Mutating a nanobody against a response regulator

The target was a response regulator transcription factor from Actinomycetes, possibly a single domain of it: MTERLMDLVSTGRATASPDPRLDRLSEREVEVLTRVGLGETNDEIASALHLSPATARTYVSRILAKLSARDRPELVVIAHRSGLVR

The starting nanobody, numbered sequentially along the chain, was: QVQLVESGGGSVQAGGSLRLSCAASGSIYEIIVMGWFRQAPGKEREGVAALLVPLGRTYYANSVKGRFTVSLDNAKNTVYLQMNSLKPEDTALYYCAAALLYSGENFSPSKYDYWGQGTQVTVSA

Structure prediction before any mutation:
């Protein structure tokens, strides 16, 4: 059967994210969340996005707060479930 | 393993509208970003619009904001570029592209893994 670009079961919107909390993230926060989902450390994220490690840590803390996530492993789960990472 | 086929190009007078289509097939579940690029003769390929598929976020080059709109028909696995208020400067070969990883560089051709053959858009004065 033909694959689909997005699962239609979630919200009925053609391009809707399965997790609506992700709508709260800035562009930079989506970039950071993606890299967290890929398993990158704060140092690796900082290097890739041209940030200090302290700034990368701050972004991760903001993402945790915005998504009501308890810890980094939960962010990894969210990144994968949302489709940001395969 | 992803195939992209553009259609909908053509000739139109300035001020007119066209809708481009990009039908995706193959391993399309893996697509994270769909992008539209264009290349005018003698110029470098430039990004026009992009769609971050999982979040439904759209991105536009400054030169097309307010005139062009990206949308997705998930039932047909097709991304559209609605082009309104067309100008002669929009004349180009338009390409659809797909990326399997979100990089944040929506308009960098090197970040896209698969490309269509292109469809010509010509806007006469």
């Amino acid at each position: 059967m033909t694959e689909r670009l997005m699962d239609l079961v979630s919200t009925g919107r053609a391009t809707a994210s399965p997790d609506p909390r992700l709508d709260r993230l800035s562009e930079r926060e989506v970039e950071v969340l993606t890299r967290v989902g890929l398993g990158e450390t704060n140092d690796e994220i900082a290097s890739a996005l041209h940030l200090s490690p302290a700034t990368a840590r701050t972004y991760v803390s903001r993402i945790l707060a915005k998504l009501s996530a308890r810890d980094r492993p939960e962010l990894v789960v969210i990144a994968h479930r949302s489709g940001l990472v395969r | 393993q992803v195939q992209l086929v553009e259609s909908g190009g053509g000739s139109v007078q300035a001020g007119g509208s066209l809708r481009l289509s990009c039908a995706a097939s193959g391993s399309i579940y893996e697509i994270i970003v769909m992008g539209w690029f264009r290349q005018a003769p003698g110029k470098e390929r430039e990004g026009v619009a992009a769609l971050l598929v999982p979040l439904g976020r759209t991105y536009y080059a400054n030169s097309v904001k307010g005139r062009f709109t990206v949308s997705l028909d998930n039932a047909k696995n097709t991304v559209y570029l609605q082009m309104n208020s067309l100008k002669p400067e929009d004349t180009a070969l338009y390409y659809c592209a797909a990326a399997l990883l979100y990089s944040g560089e929506n308009f960098s051709p090197s970040k896209y893994d698969y490309w269509g053959q292109g469809t010509q858009v010509t806007v006469s004065a």

All structures and binding changes below were computed from modelled interfaces, not measured.

The first mutant combined I28→T and Y29→E in CDR1. I28 had packed against target L5, and Y29 had made a backbone hydrogen bond to target R86. The pair was predicted to bind better and became the incumbent. In a shifted pose, T28 grazed target R13, while E29 made backbone hydrogen bonds to both R13 and R86. An acidic residue may suit these arginines, though neither mutation was tested alone.

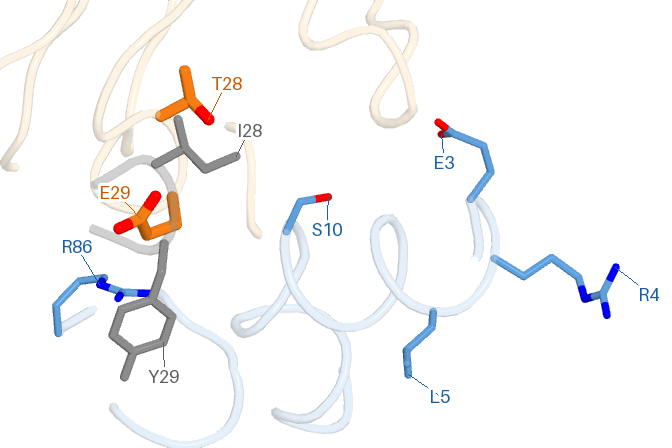
I28→T and Y29→E with target L5 and R86, showing old side chains in gray, new ones in orange and target residues in blue. These views use one predicted model apiece and draw its polar contacts as dashes; only those that persist from model to model count as bonds in the text.

G104→S changed a CDR3 glycine that had only brushed target E31. The modelled interface improved, and the serine was kept. The pose shifted, with S104 packing on target E27 and hydrogen bonding to E31 through both backbone and side chain. A small hydroxyl probably suited this acidic patch because it could donate a hydrogen bond with little added bulk.

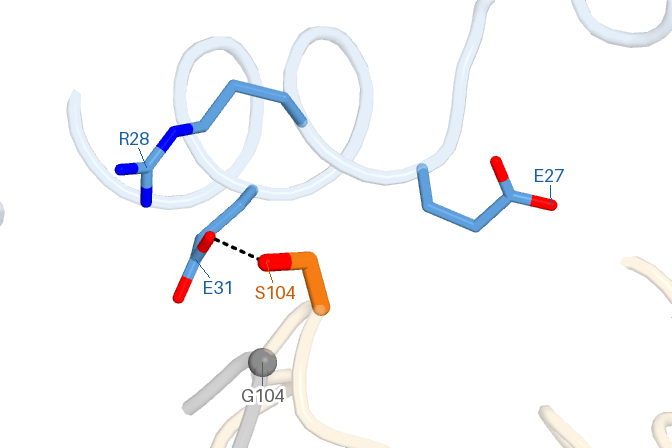
G104→S with target E27, R28 and E31.

Next came I32→L in CDR1 with N106→G in CDR3. I32 had lightly touched target G83 and L84, and N106 had just reached target E27. The calculation strongly disfavored the pair and gave no reliable pose. Such faint contacts did not explain the loss, although altered branching or a looser backbone might have changed the loops.

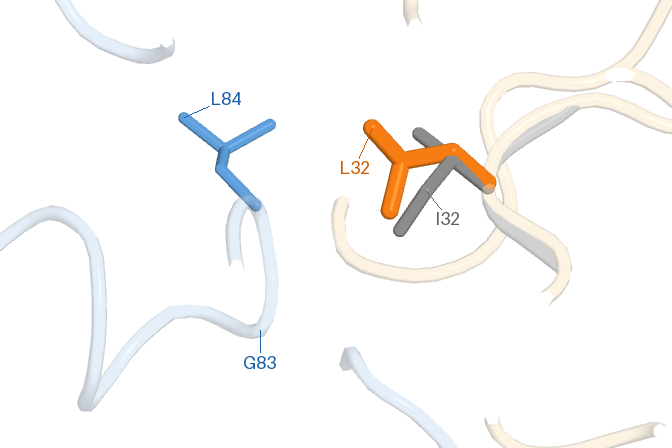
I32→L overlaid on the incumbent's pose, with target G83 and L84.

R57→Y replaced a CDR2 arginine that hydrogen bonded to the backbone of target L22 and L25. This mutant was predicted to bind much worse and could not be placed with confidence. Tyrosine lacks arginine's several hydrogen bond donors and its positive charge, which probably mattered beside backbone carbonyls and the target's acidic E27.

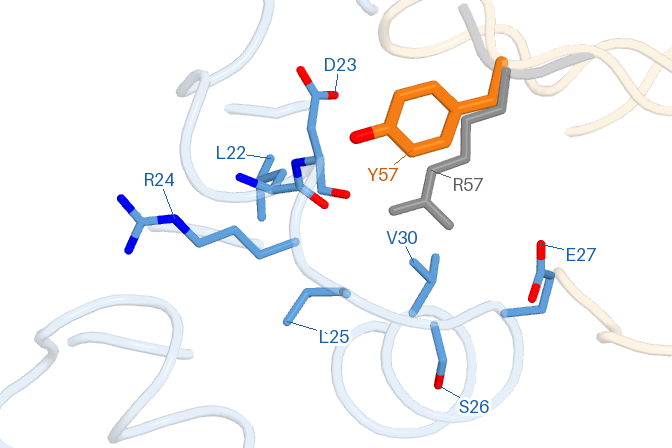
R57→Y overlaid on the incumbent's pose, with target L22, L25 and E27.

T28→F and R57→W together changed a CDR1 residue with no persistent target contact and the same backbone-binding arginine. The modelled interface deteriorated sharply. The nanobody took a different pose, with W57 against target P73 and V76 and F28 still making no lasting contact. Losing the arginine plausibly loosened the original placement, but a part for F28 could not be excluded.

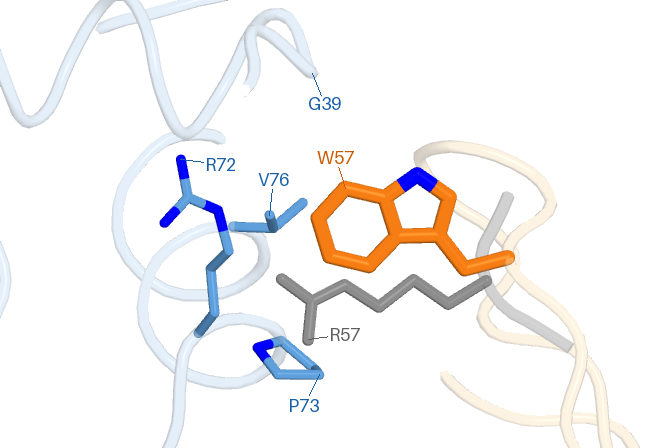
R57→W with target P73 and V76, the incumbent overlaid on the mutant's pose.

Another mutant carried L52→Y in CDR2 with L101→I and Y102→F in CDR3. L52 had grazed target V30 and L84, L101 had grazed target T34, R35 and L38, and Y102 had packed on target E27, V30 and E31. The combination was expected to reduce affinity greatly, and no dependable pose emerged. Crowding at 52 or new branching at 101 could have been responsible, but the effects were not separable.

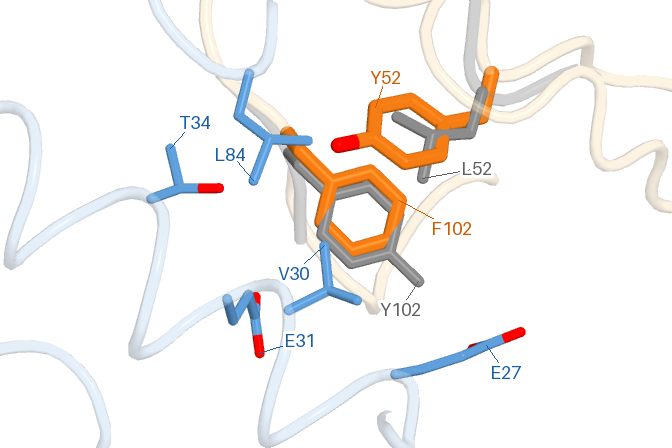
L52→Y and Y102→F with target E27, V30, E31 and L84.

L101→E and Y102→R put charges in place of the leucine near target T34, R35 and L38 and the ring lying on target E27, V30 and E31. This was expected to hurt badly, and the model found no convincing complex. Although opposite charges lay nearby on the target, the pair probably sacrificed nonpolar packing on a helix face that also presented valine and leucine.

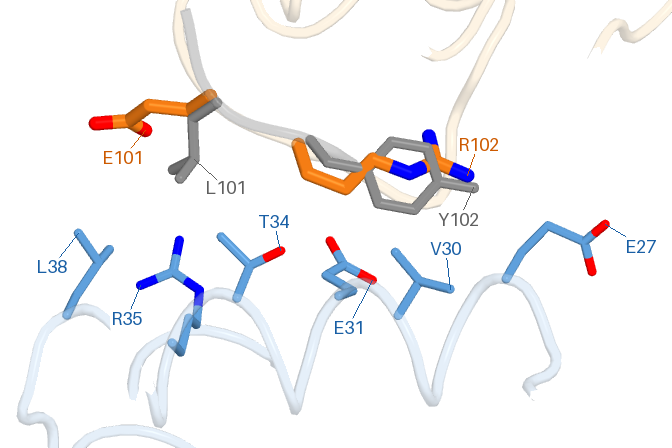
L101→E and Y102→R overlaid on the incumbent's pose, with target E27, V30, E31, R35 and L38.

In CDR2, P54→Y and L55→W enlarged a proline resting on target G83 and a leucine nestled among target L22, V30 and L84. Predicted binding was far worse, with the pose left uncertain. The hydrophobic patch may have lacked room for two large rings, or the loop may have needed proline's rigidity.

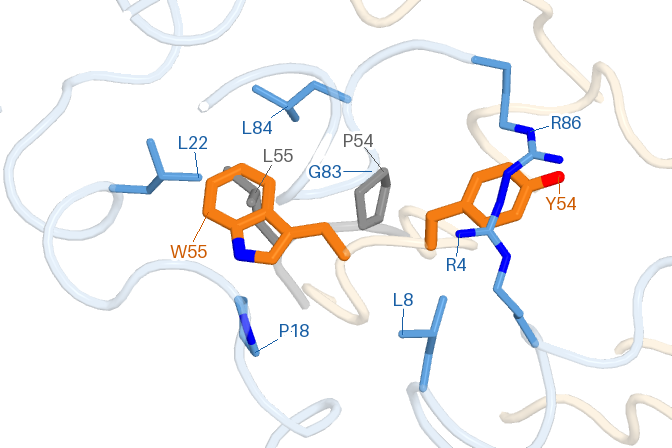
P54→Y and L55→W with target L22, G83 and L84.

The following mutant combined E29→Y, restoring the starting residue, with L51→Y in CDR2 and Y102→F. E29 had made a backbone hydrogen bond to target R86, L51 had no regular target contact, and Y102 had packed on target E27, V30 and E31. The calculation favored this set, which became the incumbent. Y29 only skimmed R86 and Y51 stayed off the target, while F102 kept all three packing partners and binder L101 gained packing on target T34. Closer CDR3 packing may have helped, though no one mutation could be credited. Evidently neither the glutamate at 29 nor the hydroxyl at 102 was essential.

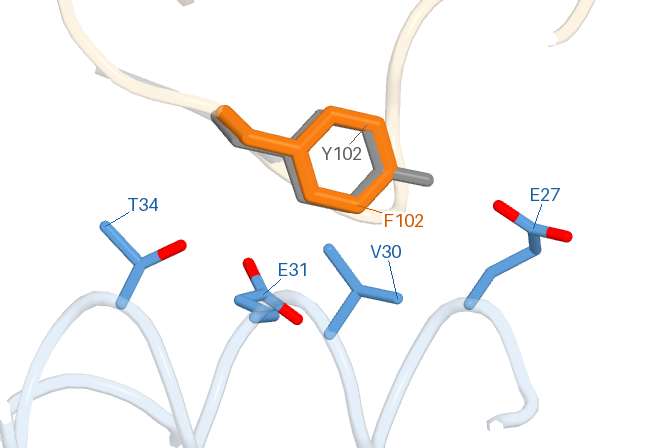
Y102→F with target E27, V30, E31 and T34.

F102→P exchanged the aromatic ring on target E27, V30 and E31 for a proline. The modelled interface deteriorated severely. In a shifted pose, P102 packed on target V30 and T34, and framework residue N74 reached target R13. However, binder L55 lost V30, L101 lost T34, and S103 lost its hydrogen bond to E31. Proline probably covered too little of the helix and constrained the loop, disturbing contacts well beyond its own.

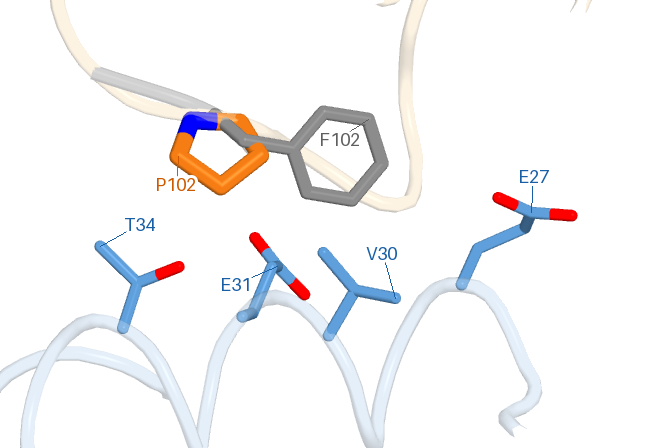
F102→P with target E27, V30, E31 and T34.

R57→W was then paired with Y59→K in CDR2. R57 had bonded to the backbone of target L22 and L25 and formed a salt bridge with target E27, while Y59 had packed on and hydrogen bonded to E27. Predicted binding was essentially unchanged, so the incumbent stayed. The pose shifted: W57 hydrogen bonded to target D23 and packed on E27 and V30, K59 took over the salt bridge, and binder N106 gained a hydrogen bond to E27. Meanwhile L55 lost target V30 and L101 lost target T34. The lysine may have compensated for the arginine by keeping a positive charge beside E27.

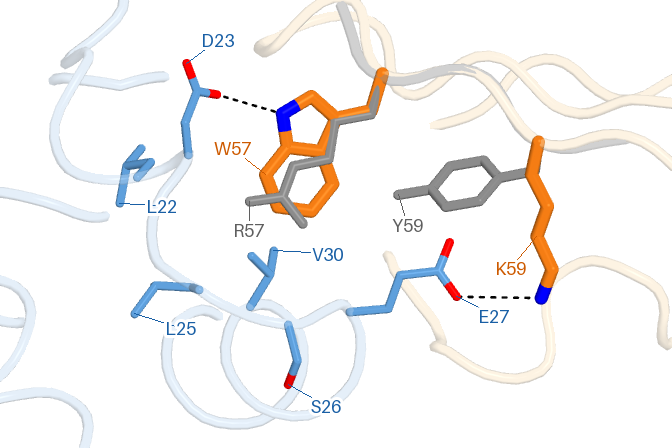
R57→W and Y59→K with target D23, E27 and V30, the incumbent overlaid on the mutant's pose.

N106→Y altered a CDR3 residue with no consistent target contact in the incumbent. It was strongly disfavored by the calculation, and no trustworthy pose resulted. The contacts offered no explanation; the asparagine perhaps helped shape the loop.

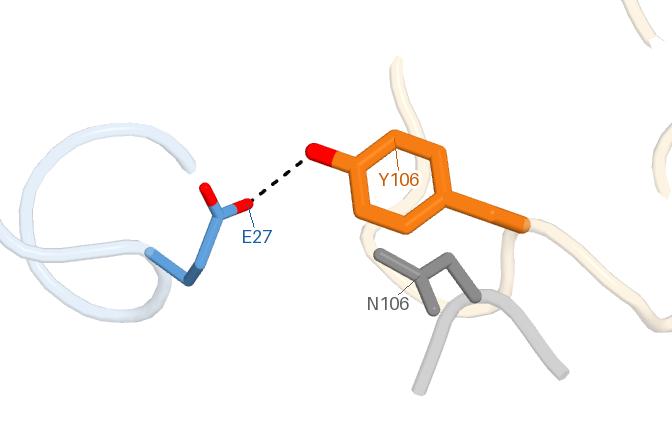
N106→Y with target E27.

R57→I put a branched hydrocarbon in place of the arginine that held target E27 and the backbone of L22 and L25. It was expected to reduce affinity sharply, and its placement was unreliable. An isoleucine side chain can supply neither hydrogen bonds nor charge, and here no lysine at 59 was available to stand in.

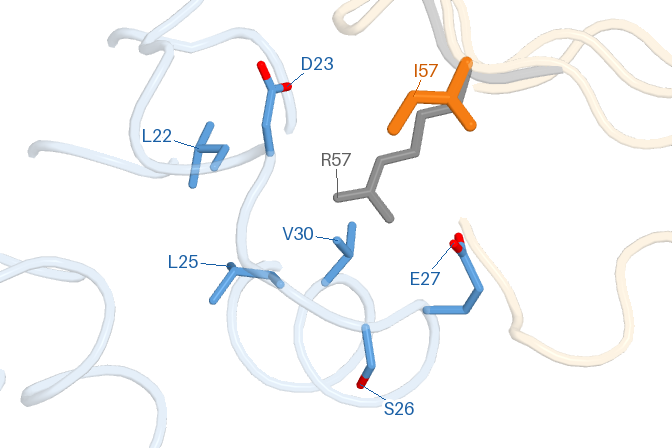
R57→I overlaid on the incumbent's pose, with target L22, L25 and E27.

I32→L, L101→M and S103→K came together. I32 had packed on target R86, L101 on target T34 and L38, and S103 in CDR3 had hydrogen bonded to target E31. The mutant was predicted to bind far worse and had no well-defined pose. Three contacts were changed at once, so the cause remained unclear.

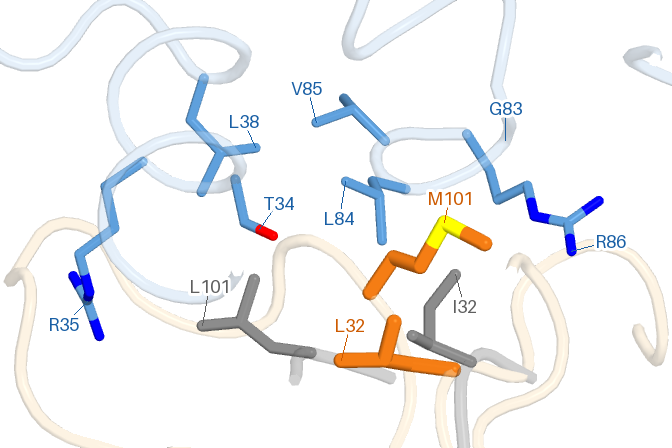
I32→L and L101→M overlaid on the incumbent's pose, with target T34, L38 and R86.

L52→F enlarged the leucine that skimmed target V30 and L84, while F102→Y returned a hydroxyl to the ring on target E27, V30 and E31. Together they were expected to hurt considerably. F52 packed on V30 and L84, and Y102 hydrogen bonded to E27. But the pose shifted, binder L55 lost both V30 and L84, and I32 lost target R86. Since earlier incumbents had carried Y102, the likelier cause was F52 displacing L55 from its patch.

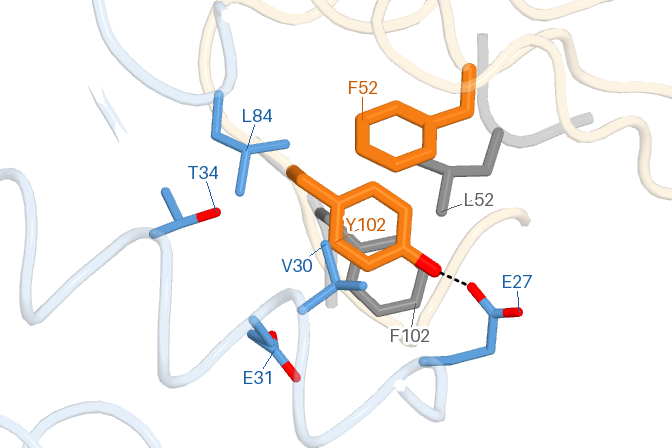
L52→F and F102→Y with target E27, V30, E31 and L84.

S103→K, on its own, replaced the serine that hydrogen bonded to target E31. The modelled interface deteriorated greatly. K103 merely packed on E31 without forming a salt bridge, while binder R57 lost its salt bridge to target E27 and Y59 lost its hydrogen bond there. The long side chain probably fitted poorly where a short hydroxyl had reached, and this mutation could have been enough to spoil the earlier triple mutant containing it.

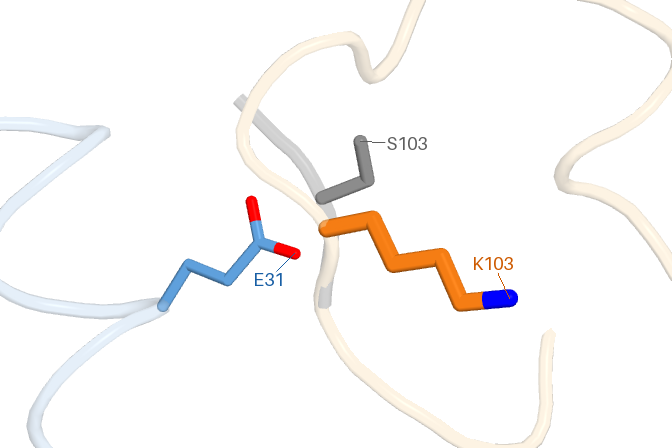
S103→K with target E31.

The best design overall carried I28→T, L51→Y, Y102→F and G104→S. It was predicted to bind much better than the start, with moderate confidence in its modelled interface: QVQLVESGGGSVQAGGSLRLSCAASGSTYEIIVMGWFRQAPGKEREGVAAYLVPLGRTYYANSVKGRFTVSLDNAKNTVYLQMNSLKPEDTALYYCAAALLFSSENFSPSKYDYWGQGTQVTVSA

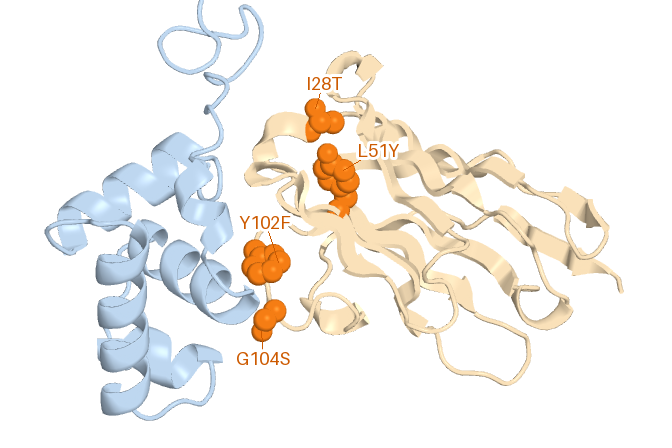
The whole final complex, with the target in pale blue, the nanobody in pale orange and side chains differing from the start as orange spheres.

For this target, the predictions favored a binder that satisfied the acidic pair E27 and E31 while covering the hydrophobic surface beside it. Binder R57 supplied a positive charge for E27 and donors for the backbone of target L22 and L25, with Y59 also bonding to E27. Small hydroxyls at 103 and 104 suited E31, and G104→S was the only gain traced to a single mutation. An aromatic ring at 102 lay across target E27, V30 and E31. Compact nonpolar residues completed the interface: L55 on target L22, V30 and L84, P54 on G83 and L84, L101 on T34 and L38, and I32 on R86.

The predictions disfavored removing R57 without a replacement charge nearby, and placing proline at 102, lysine at 103 or tyrosine at 106. On the weaker evidence of combined mutations, they also argued against large rings at 52, 54 and 55, leucine at 32, and charges at 101 and 102.